The target was a reverse transcriptase domain-containing protein from Aeromonas.

Target sequence: MNEPRWTVKFEVKPGSWVYVPTKQVADYGRRIHDELLKRYRCPRYYFHLQSGGHLAALQHHVDDHFFAHLDIKNFFGSISRTRITRSLKDILSYPIARDVAKKSTVPVSNGQSYSHCLPYGFVQSPLLASICLHRSYLGKVIERLYQTGYVRISLYMDDLIVSGMNESITKMAFELIKKAALKSHFELNQMKEAKQQPLIECFNIHLSHRSLDITNNRLISLAEQYRASDNDFVHDGIIGYIKSVNPAQLAIFSQLI

Starting binder sequence: MIKALNKEQADEKIEELAKILEKQSKYLDSKGDSDGQEALNDWVLKKMKEYLNGYLKYLEENK

The two are predicted to dock like this:
């Protein structure tokens, strides 16, 4: 295979690469994505596979009182070619699963014990990562926690939020998930985690009981973008986003622009 | 048979369970016992479901 599989590759932060696939690879990714959806369904709490984006994931939690956040370090980069093959062999035949894993992975950028992993930017990567996670021990623990009915859980790419009505149950769920991630060889980013508390921040939004609030820093950044553009679509997009998160913040935003 | 638990009883059971998980996980980590850790997690999840069902039974009995 001598043809390039991406047109551009760029680093969005240290150690985090995004690939812009060629048309041929993007078309393949769409076909595999559609084929897998015929055969496999991740639970609805995989919000990056649902409509509504990160806002829908946060809204899932607003009726609870305590929240915790975990971040899977190098999430796609932790999904090796072998891990994909193992997760897909019972959904597809082994030869097809291996072929999908080969065509859906890129060389690792850091010193890993494996040579290839899922890239950010390929069409099929979010679904493949979700299937691999859900079929892992961590995914089984998350599903069992979800089925208890004591906690709410959302996954949005590498961000996991768990919430409950009280501190103790949220803490228990947080600890169970941390232990399961370690056993499943998913490393967590301890610098980004938030232990169970009445208010957490994720996606530049403060999540608390019955409330979502865009952070002040993000509002300032949006105001700068608004002032820097005379494009009505940009303005409408910014206003629409603020309104979708918390309409009450429009008054403050008006003062910033 | 599911034992009915009112809200306060269920909350107390969950708090006790959280303390057990914390203590036993530390012990198992000190021994490097990953199979023991998996068994502990499975047991805790089973007990959480049991206590939820006890609370649901209480709610049914007190409709």
């Amino acid at each position: 295979m001598n043809e390039p599989r991406w047109t551009v590759k760029f680093e969005v932060k240290p150690g985090s690469w995004v690939y812009v696939p060629t048309k041929q690879v993007a078309d393949y990714g769409r076909r595999i994505h559609d084929e897998l959806l015929k055969r496999y369904r991740c639970p609805r709490y995989y919000f990056h596979l649902q409509s509504g984006g990160h806002l829908a994931a946060l809204q899932h939690h607003v009726d609870d009182h305590f929240f915790a956040h975990l971040d899977i370090k190098n999430f796609f980069g932790s999904i090796s070619r072998t891990r994909i093959t193992r997760s897909l062999k019972d959904i597809l035949s082994y030869p097809i699963a291996r072929d999908v894993a080969k065509k859906s992975t890129v060389p690792v950028s850091n010193g890993q014990s494996y040579s290839h992993c899922l890239p950010y930017g390929f069409v099929q990567s979010p679904l493949l990562a979700s299937i691999c996670l859900h079929r892992s021990y961590l995914g089984k623990v998350i599903e069992r926690l979800y089925q208890t009915g004591y906690v709410r859980i959302s996954l949005y790419m590498d961000d996991l939020i768990v919430s409950g009505m009280n501190e103790s149950i949220t803490k228990m769920a947080f600890e169970l998930i941390k232990k399961a991630a370690l056993k499943s060889h998913f490393e967590l980013n301890q610098m980004k985690e938030a232990k169970q508390q009445p208010l957490i921040e994720c996606f530049n939004i403060h999540l608390s009981h019955r409330s979502l609030d865009i952070t002040n820093n993000r509002l300032i950044s949006l105001a700068e973008q608004y002032r820097a553009s005379d494009n009505d679509f940009v303005h409408d997009g910014i206003i629409g986003y603020i309104k979708s998160v918390n309409p009450a913040q429009l008054a403050i935003f008006s003062q910033l622009i | 048979m599911i034992k009915a638990l009112n809200k306060e009883q269920a909350d107390e059971k969950i708090e006790e369970l959280a303390k057990i998980l914390e203590k036993q996980s530390k012990y198992l980590d000190s021994k490097g016992d990953s199979d023991g850790q998996e068994a502990l997690n499975d047991w805790v999840l089973k007990k959480m479901k049991e206590y939820l069902n006890g609370y649901l039974k209480y709610l049914e009995e007190n409709k």

All structures and binding outcomes described here were predicted by computation, and none was measured in an assay.

The first design made the edit K7F, putting an aromatic ring in place of a lysine in the binder's first helix. The starting minibinder could not be placed reliably on the target, so Lys7 had no known partners. The modelled interaction got weaker, and the start remained the incumbent, the best design so far. The variant's placement was also uncertain, leaving the loss unexplained.

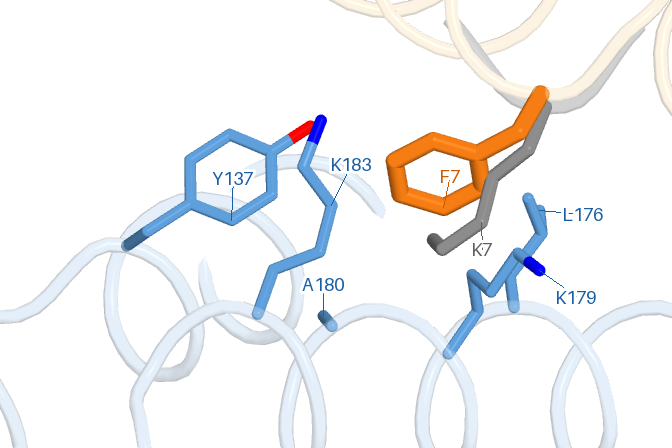
K7F near target Tyr137, Leu176, Lys179 and Lys183, with the old binder laid onto the new pose; the old side chain is gray, the new one orange and the target's residues blue. Only one of the repeated predictions is pictured each time, with dashes for its possible hydrogen bonds; a bond that most other predictions lack is treated as absent in the text.

E38Y+M48L changed two residues in the binder's second helix, neither with established contacts. The strength of the modelled interaction stayed about the same, and the pair was not kept. Binder Tyr38 lay against target Lys183, and binder Leu48 against target Thr148 and Met172, but this packing brought no evident net benefit.

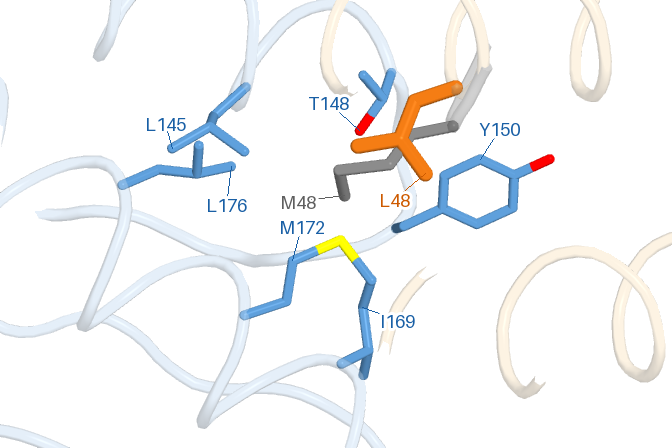
M48L among target Leu145, Thr148, Tyr150, Ile169, Met172 and Leu176.

A18V+L52K enlarged binder Ala18 in the first helix and put a positive charge in place of Leu52 in the second, both without known partners. This left the modelled interaction essentially unchanged and the incumbent in place. No dependable binding geometry emerged to show whether the edits were neutral or cancelled out.

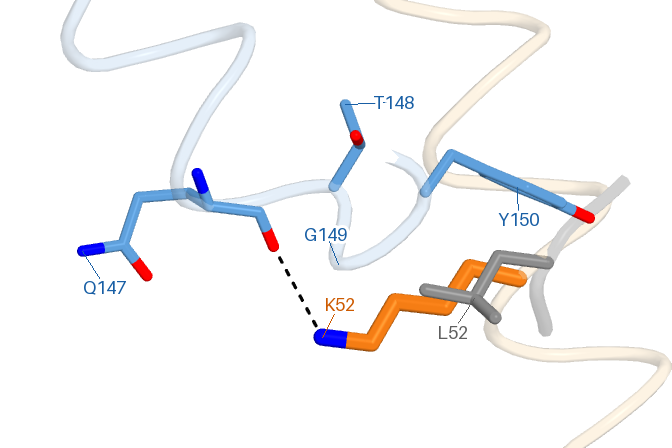
L52K beside target Gln147, Thr148, Gly149 and Tyr150.

E15L made an acidic position in the binder's first helix hydrophobic. What Glu15 touched was uncertain. A weaker modelled interaction followed, and the edit was dropped. A preference for a polar side chain was possible, though no reliable contacts supported it.

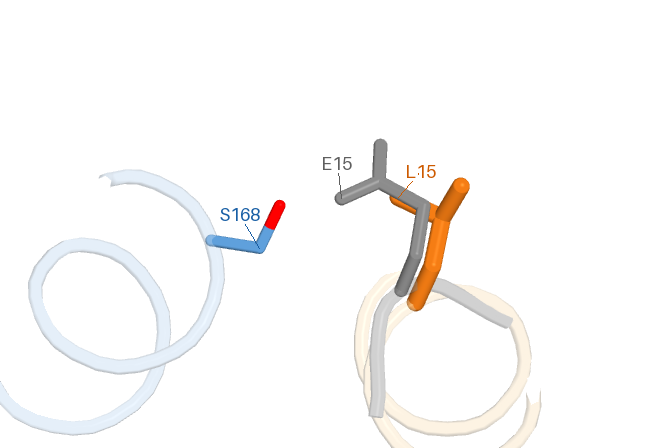
E15L near target Ser168.

L45M exchanged the branched Leu45 of the binder's second helix, its contacts undefined, for a more flexible methionine. The modelled interaction weakened. Met45 could not be located against the target either, but since both residues are hydrophobic, shape may have mattered.

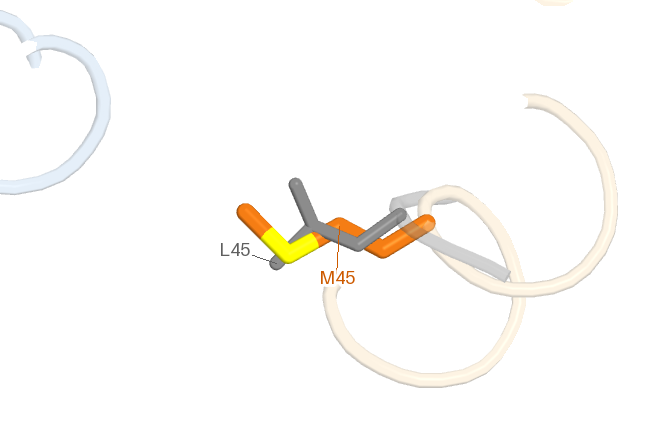
L45M with the old binder laid onto the new pose and no target residue close enough to draw.

Y51F removed the hydroxyl from binder Tyr51, another second-helix residue with no assigned partner. Compared with the incumbent, the modelled interaction was weaker. The hydroxyl may have served a purpose, but the complex was too uncertain to identify one.

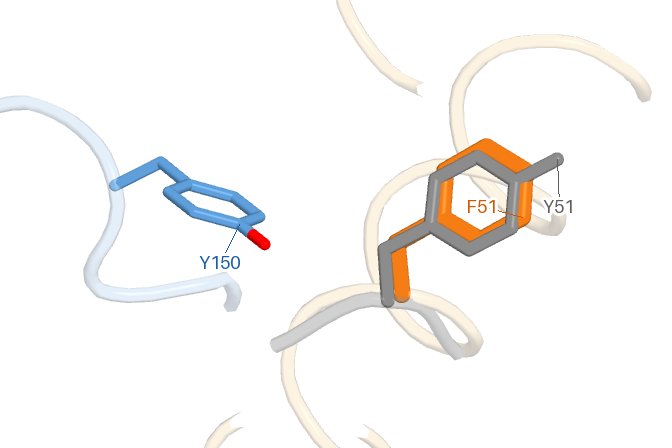
Y51F beside target Tyr150.

E15Q+V44Y neutralized binder Glu15 and put a large ring in place of Val44 in the second helix. Neither original residue had trustworthy contacts. Together the edits weakened the modelled interaction, and the unresolved complex gave no way to divide the blame between lost charge and added bulk.

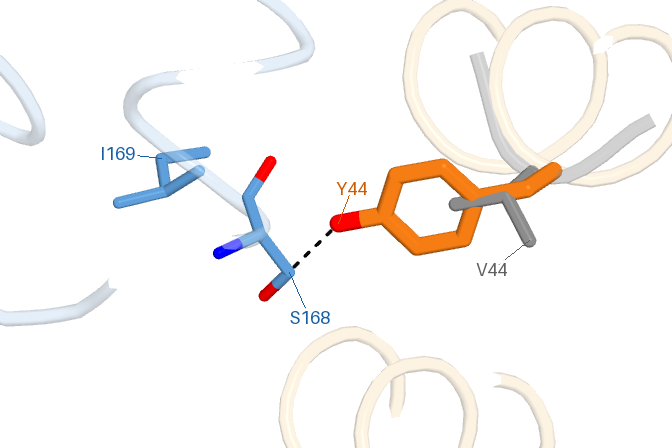
V44Y near target Ser168 and Ile169, with the old binder laid onto the new pose.

D42N replaced binder Asp42, a second-helix acid of unknown contacts, with an amide of similar size. The modelled interaction held level, so the aspartate stayed. With the binder's position still unsettled, this said little about the value of the charge.

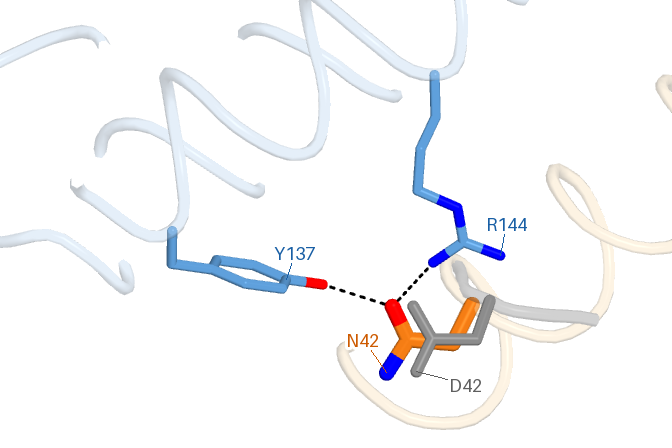
D42N near target Tyr137 and Arg144.

E38G removed the side chain of binder Glu38, which had no defined partner in the incumbent. There was no appreciable change in the modelled interaction, and the edit was not carried forward. Glycine generally destabilizes helices, but no reliable structure showed why it was tolerated here.

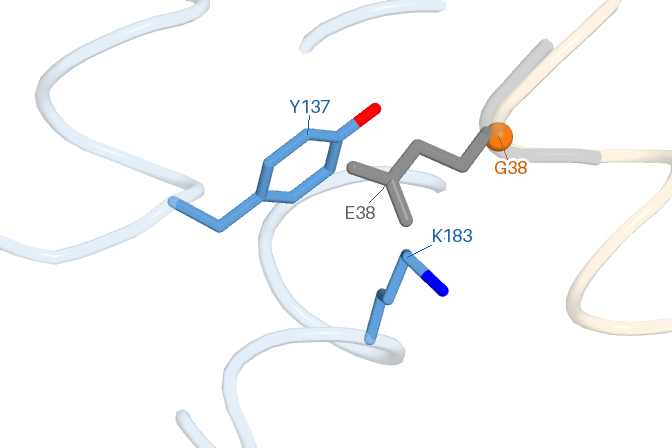
E38G near target Tyr137 and Lys183.

L52D put a short acid in place of binder Leu52, whose contacts were still undetermined. The modelled interaction became weaker. The complex again lacked a clear arrangement, but lysine had been tolerated here alongside A18V, suggesting a problem with negative charge or short reach more than with polarity itself.

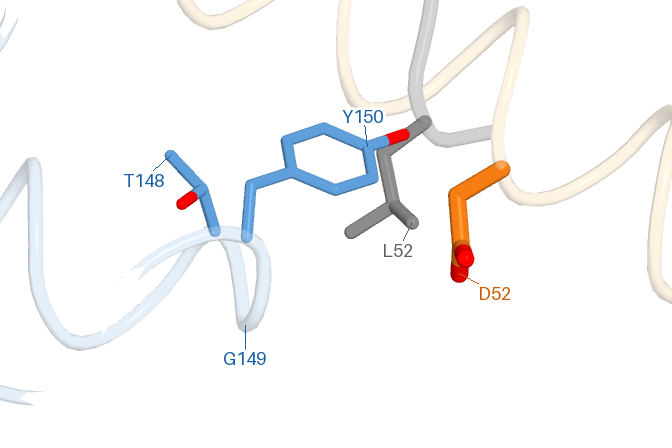
L52D beside target Thr148, Gly149 and Tyr150.

I14L moved the side-chain branch of binder Ile14, a first-helix residue with no known contacts. The modelled interaction got stronger, and this design became the incumbent. The binder now took a defined position, with its Leu14 against target Tyr150, in a loop, and Ile169, in a helix. Leucine probably fitted this hydrophobic patch better, and its greater tendency to form helices may have helped.

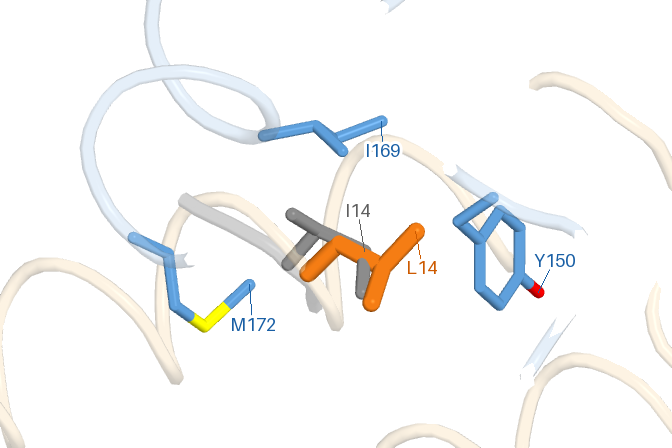
I14L among target Tyr150, Ile169 and Met172.

Y55F, made on that incumbent, removed the hydroxyl from binder Tyr55, which grazed target Tyr150 from the second helix. The result was a weaker modelled interaction, and tyrosine was retained. The binder could no longer be placed with confidence, a change that so slight an original contact did not explain.

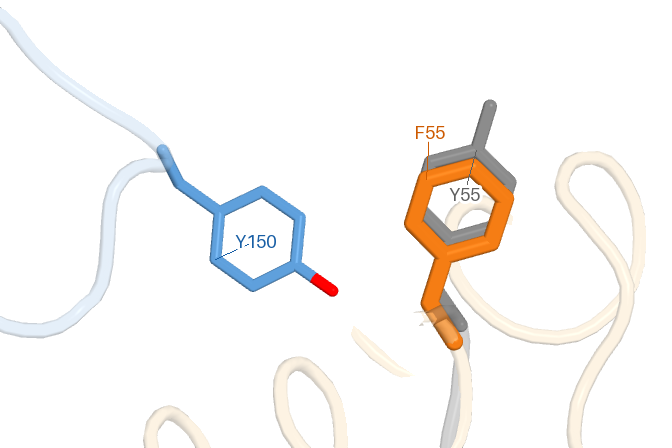
Y55F beside target Tyr150.

A10E+L52R changed both helices near the target's loop. Binder Ala10 had only brushed target Tyr150, while binder Leu52 had rested against target Thr148 and Tyr150 and made a backbone hydrogen bond to the latter. The modelled interaction grew much stronger, and both edits entered the incumbent.

Binder Glu10 packed against target Tyr150 and hydrogen-bonded to it. Binder Arg52 kept the packing and backbone bond with that tyrosine and added a hydrogen bond to the backbone of target Gly149. Binder Met48 also reached the tyrosine, while binder Tyr51 lost a backbone bond to it. Long side chains with polar tips plausibly suited a loop offering both a ring to cover and groups to hydrogen-bond with, though neither edit was tested alone.

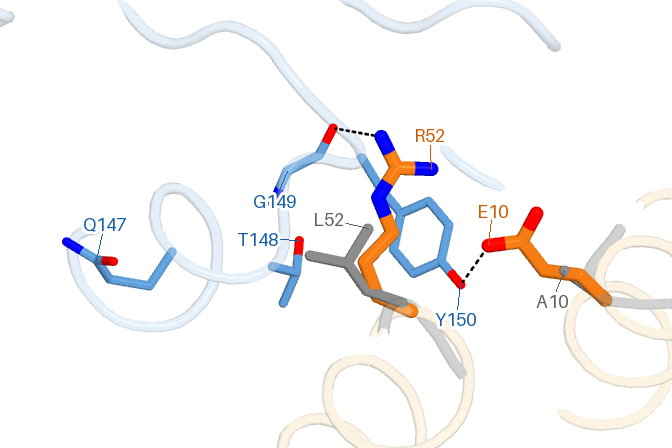
A10E+L52R around target Gln147, Thr148, Gly149 and Tyr150.

K49M replaced binder Lys49, which made only glancing contact with target Gln147 and Thr148 from the second helix. This strengthened the modelled interaction and was carried forward. Met49 settled against both residues at the end of their helix, probably because an uncharged chain could lie close without the cost of stripping water from a charge.

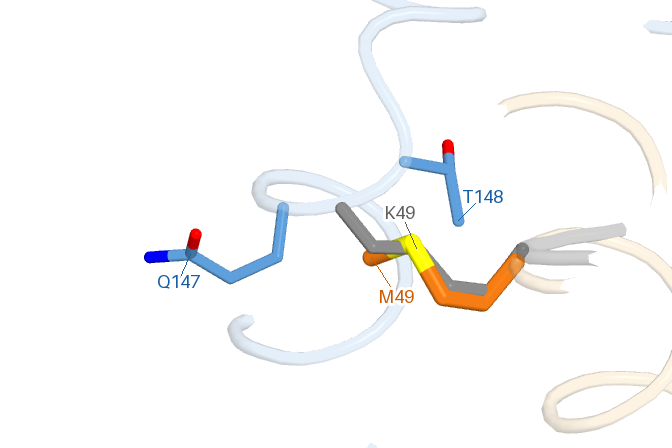
K49M beside target Gln147 and Thr148.

D29R+R52Q altered two separate regions. Binder Asp29, in the first helix, had formed a salt bridge with target Lys179. Binder Arg52 had engaged target Tyr150 and, in this incumbent, the backbone of target Thr148. The modelled interaction became much weaker, and the pair was discarded.

Binder Arg29 put a positive charge beside target Lys179, and the salt bridge from binder Asp35 to target Lys183 disappeared. Binder Gln52 kept the contacts with target Tyr150 and, like binder Met48, packed against target Thr148, but it lacked arginine's bond to that residue's backbone. Charge repulsion and the missing bonds were all plausible causes, and the two edits' shares could not be separated.

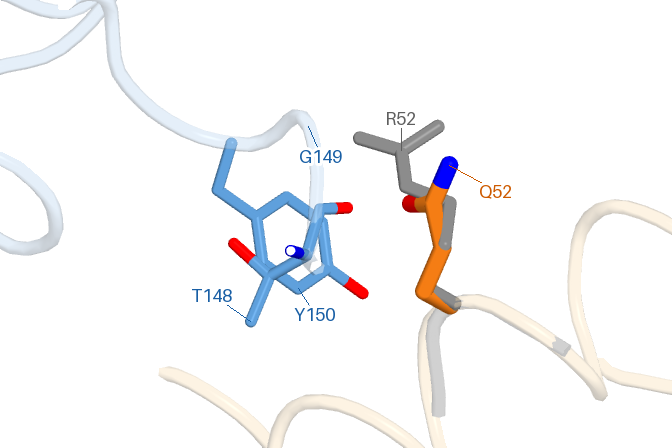
R52Q beside target Thr148, Gly149 and Tyr150.

L45H put a polar ring where binder Leu45 had nestled among target Val141, Arg144, Leu145 and Leu176. The modelled interaction was about as strong as before, and leucine stayed. His45 touched only target Arg144, binder Val44 and Met48 lost contact with target Met172, and binder Asp42 lost a backbone bond to target Arg144. New contacts may have compensated: binder Leu14 reached target Met172, and binder Asn41 packed against target Val141 and hydrogen-bonded to target Arg144.

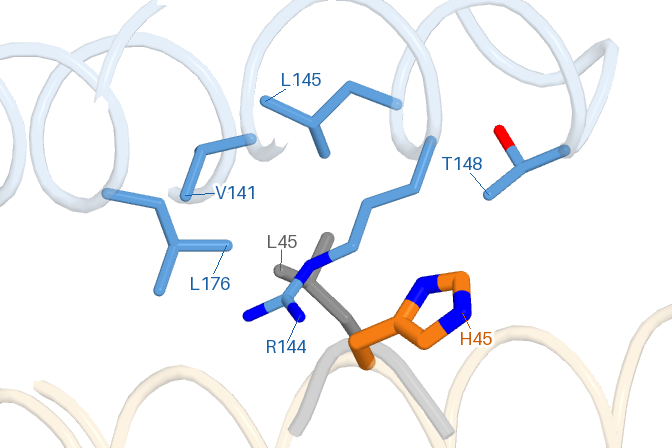
L45H among target Val141, Arg144, Leu145, Thr148 and Leu176.

E22L replaced binder Glu22, the first-helix partner in a salt bridge with target Lys171. The modelled interaction hardly moved, leaving the incumbent unchanged. Leu22 lay along target Lys171 and Glu175, and binder Arg52 gained a hydrogen bond to the backbone of target Gly149. These contacts apparently made up for the lost charge pair.

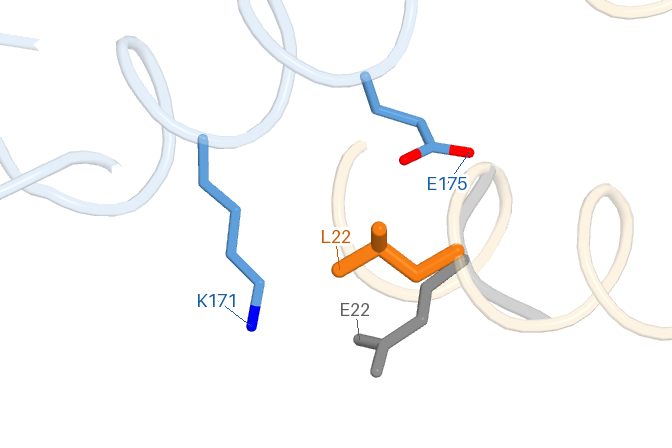
E22L beside target Lys171 and Glu175.

N41A shortened binder Asn41, which had leaned against target Leu176 from the second helix. The modelled interaction came out stronger, and the edit was kept. Ala41 only skimmed target Tyr137 and Leu176, while binder Glu38 lost packing with target Lys183 and binder Val44 with target Met172 and Leu176. The contacts therefore did not explain the gain. Alanine may have stabilized the helix or avoided burying an amide against a hydrophobic surface.

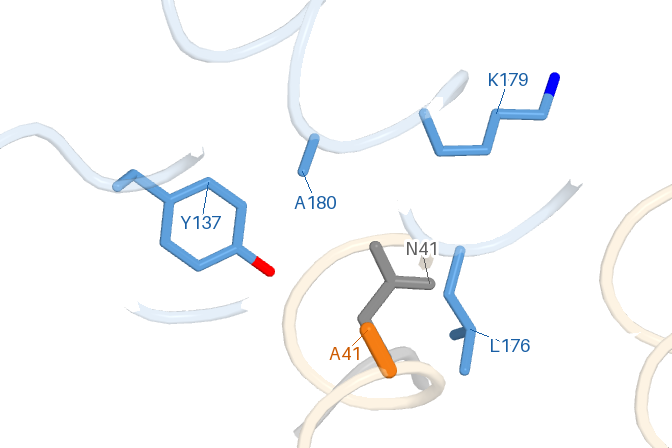
N41A near target Tyr137, Leu176, Lys179 and Ala180.

The best design overall carried A10E+I14L+N41A+K49M+L52R. Its modelled interaction was much stronger than that of the start, and its interface was predicted with confidence.

Final binder sequence: MIKALNKEQEDEKLEELAKILEKQSKYLDSKGDSDGQEALADWVLKKMMEYRNGYLKYLEENK

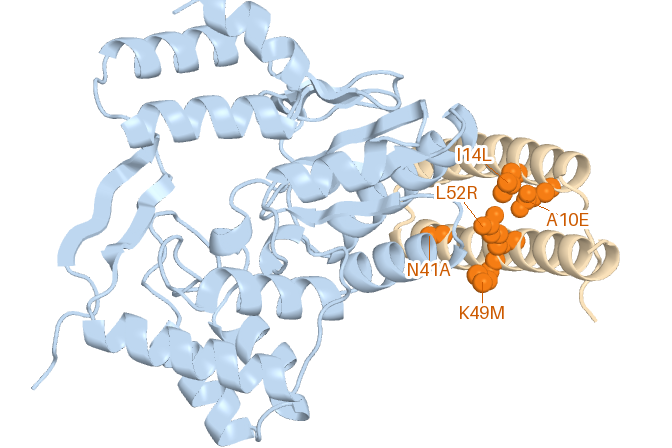
The whole final complex, with the target pale blue, the binder pale orange and the side chains that differ from the start as orange spheres.

The predictions favored a hydrophobic center against the target's helices. Binder Leu14 met target Tyr150 and Ile169, and binder Leu17, Ala18 and Leu21 covered target Met172. Binder Leu45 spanned target Val141, Arg144, Leu145 and Leu176, with binder Met48 against target Leu145 and Tyr150. Single edits supported leucine over isoleucine at binder position 14, alanine over asparagine at 41 and methionine over lysine at 49. Around target Tyr150, the predictions favored long side chains able both to pack and to hydrogen-bond, supplied by binder Glu10 and Arg52 as a pair.

The favored design also met the target's positive charges with acids: binder Glu22 with target Lys171, binder Asp29 with target Lys179, binder Asp35 and Glu38 with target Lys183, and binder Asp42 with target Arg144. Not every bridge appeared essential, since leucine served about as well at position 22. The predictions argued against removing the hydroxyl of binder Tyr51 or Tyr55 and, from the poorly placed starting binder, against K7F, E15L, L45M, L52D and E15Q+V44Y. They argued most strongly against placing a positive charge opposite target Lys179 while giving up the binder's arginine at the loop.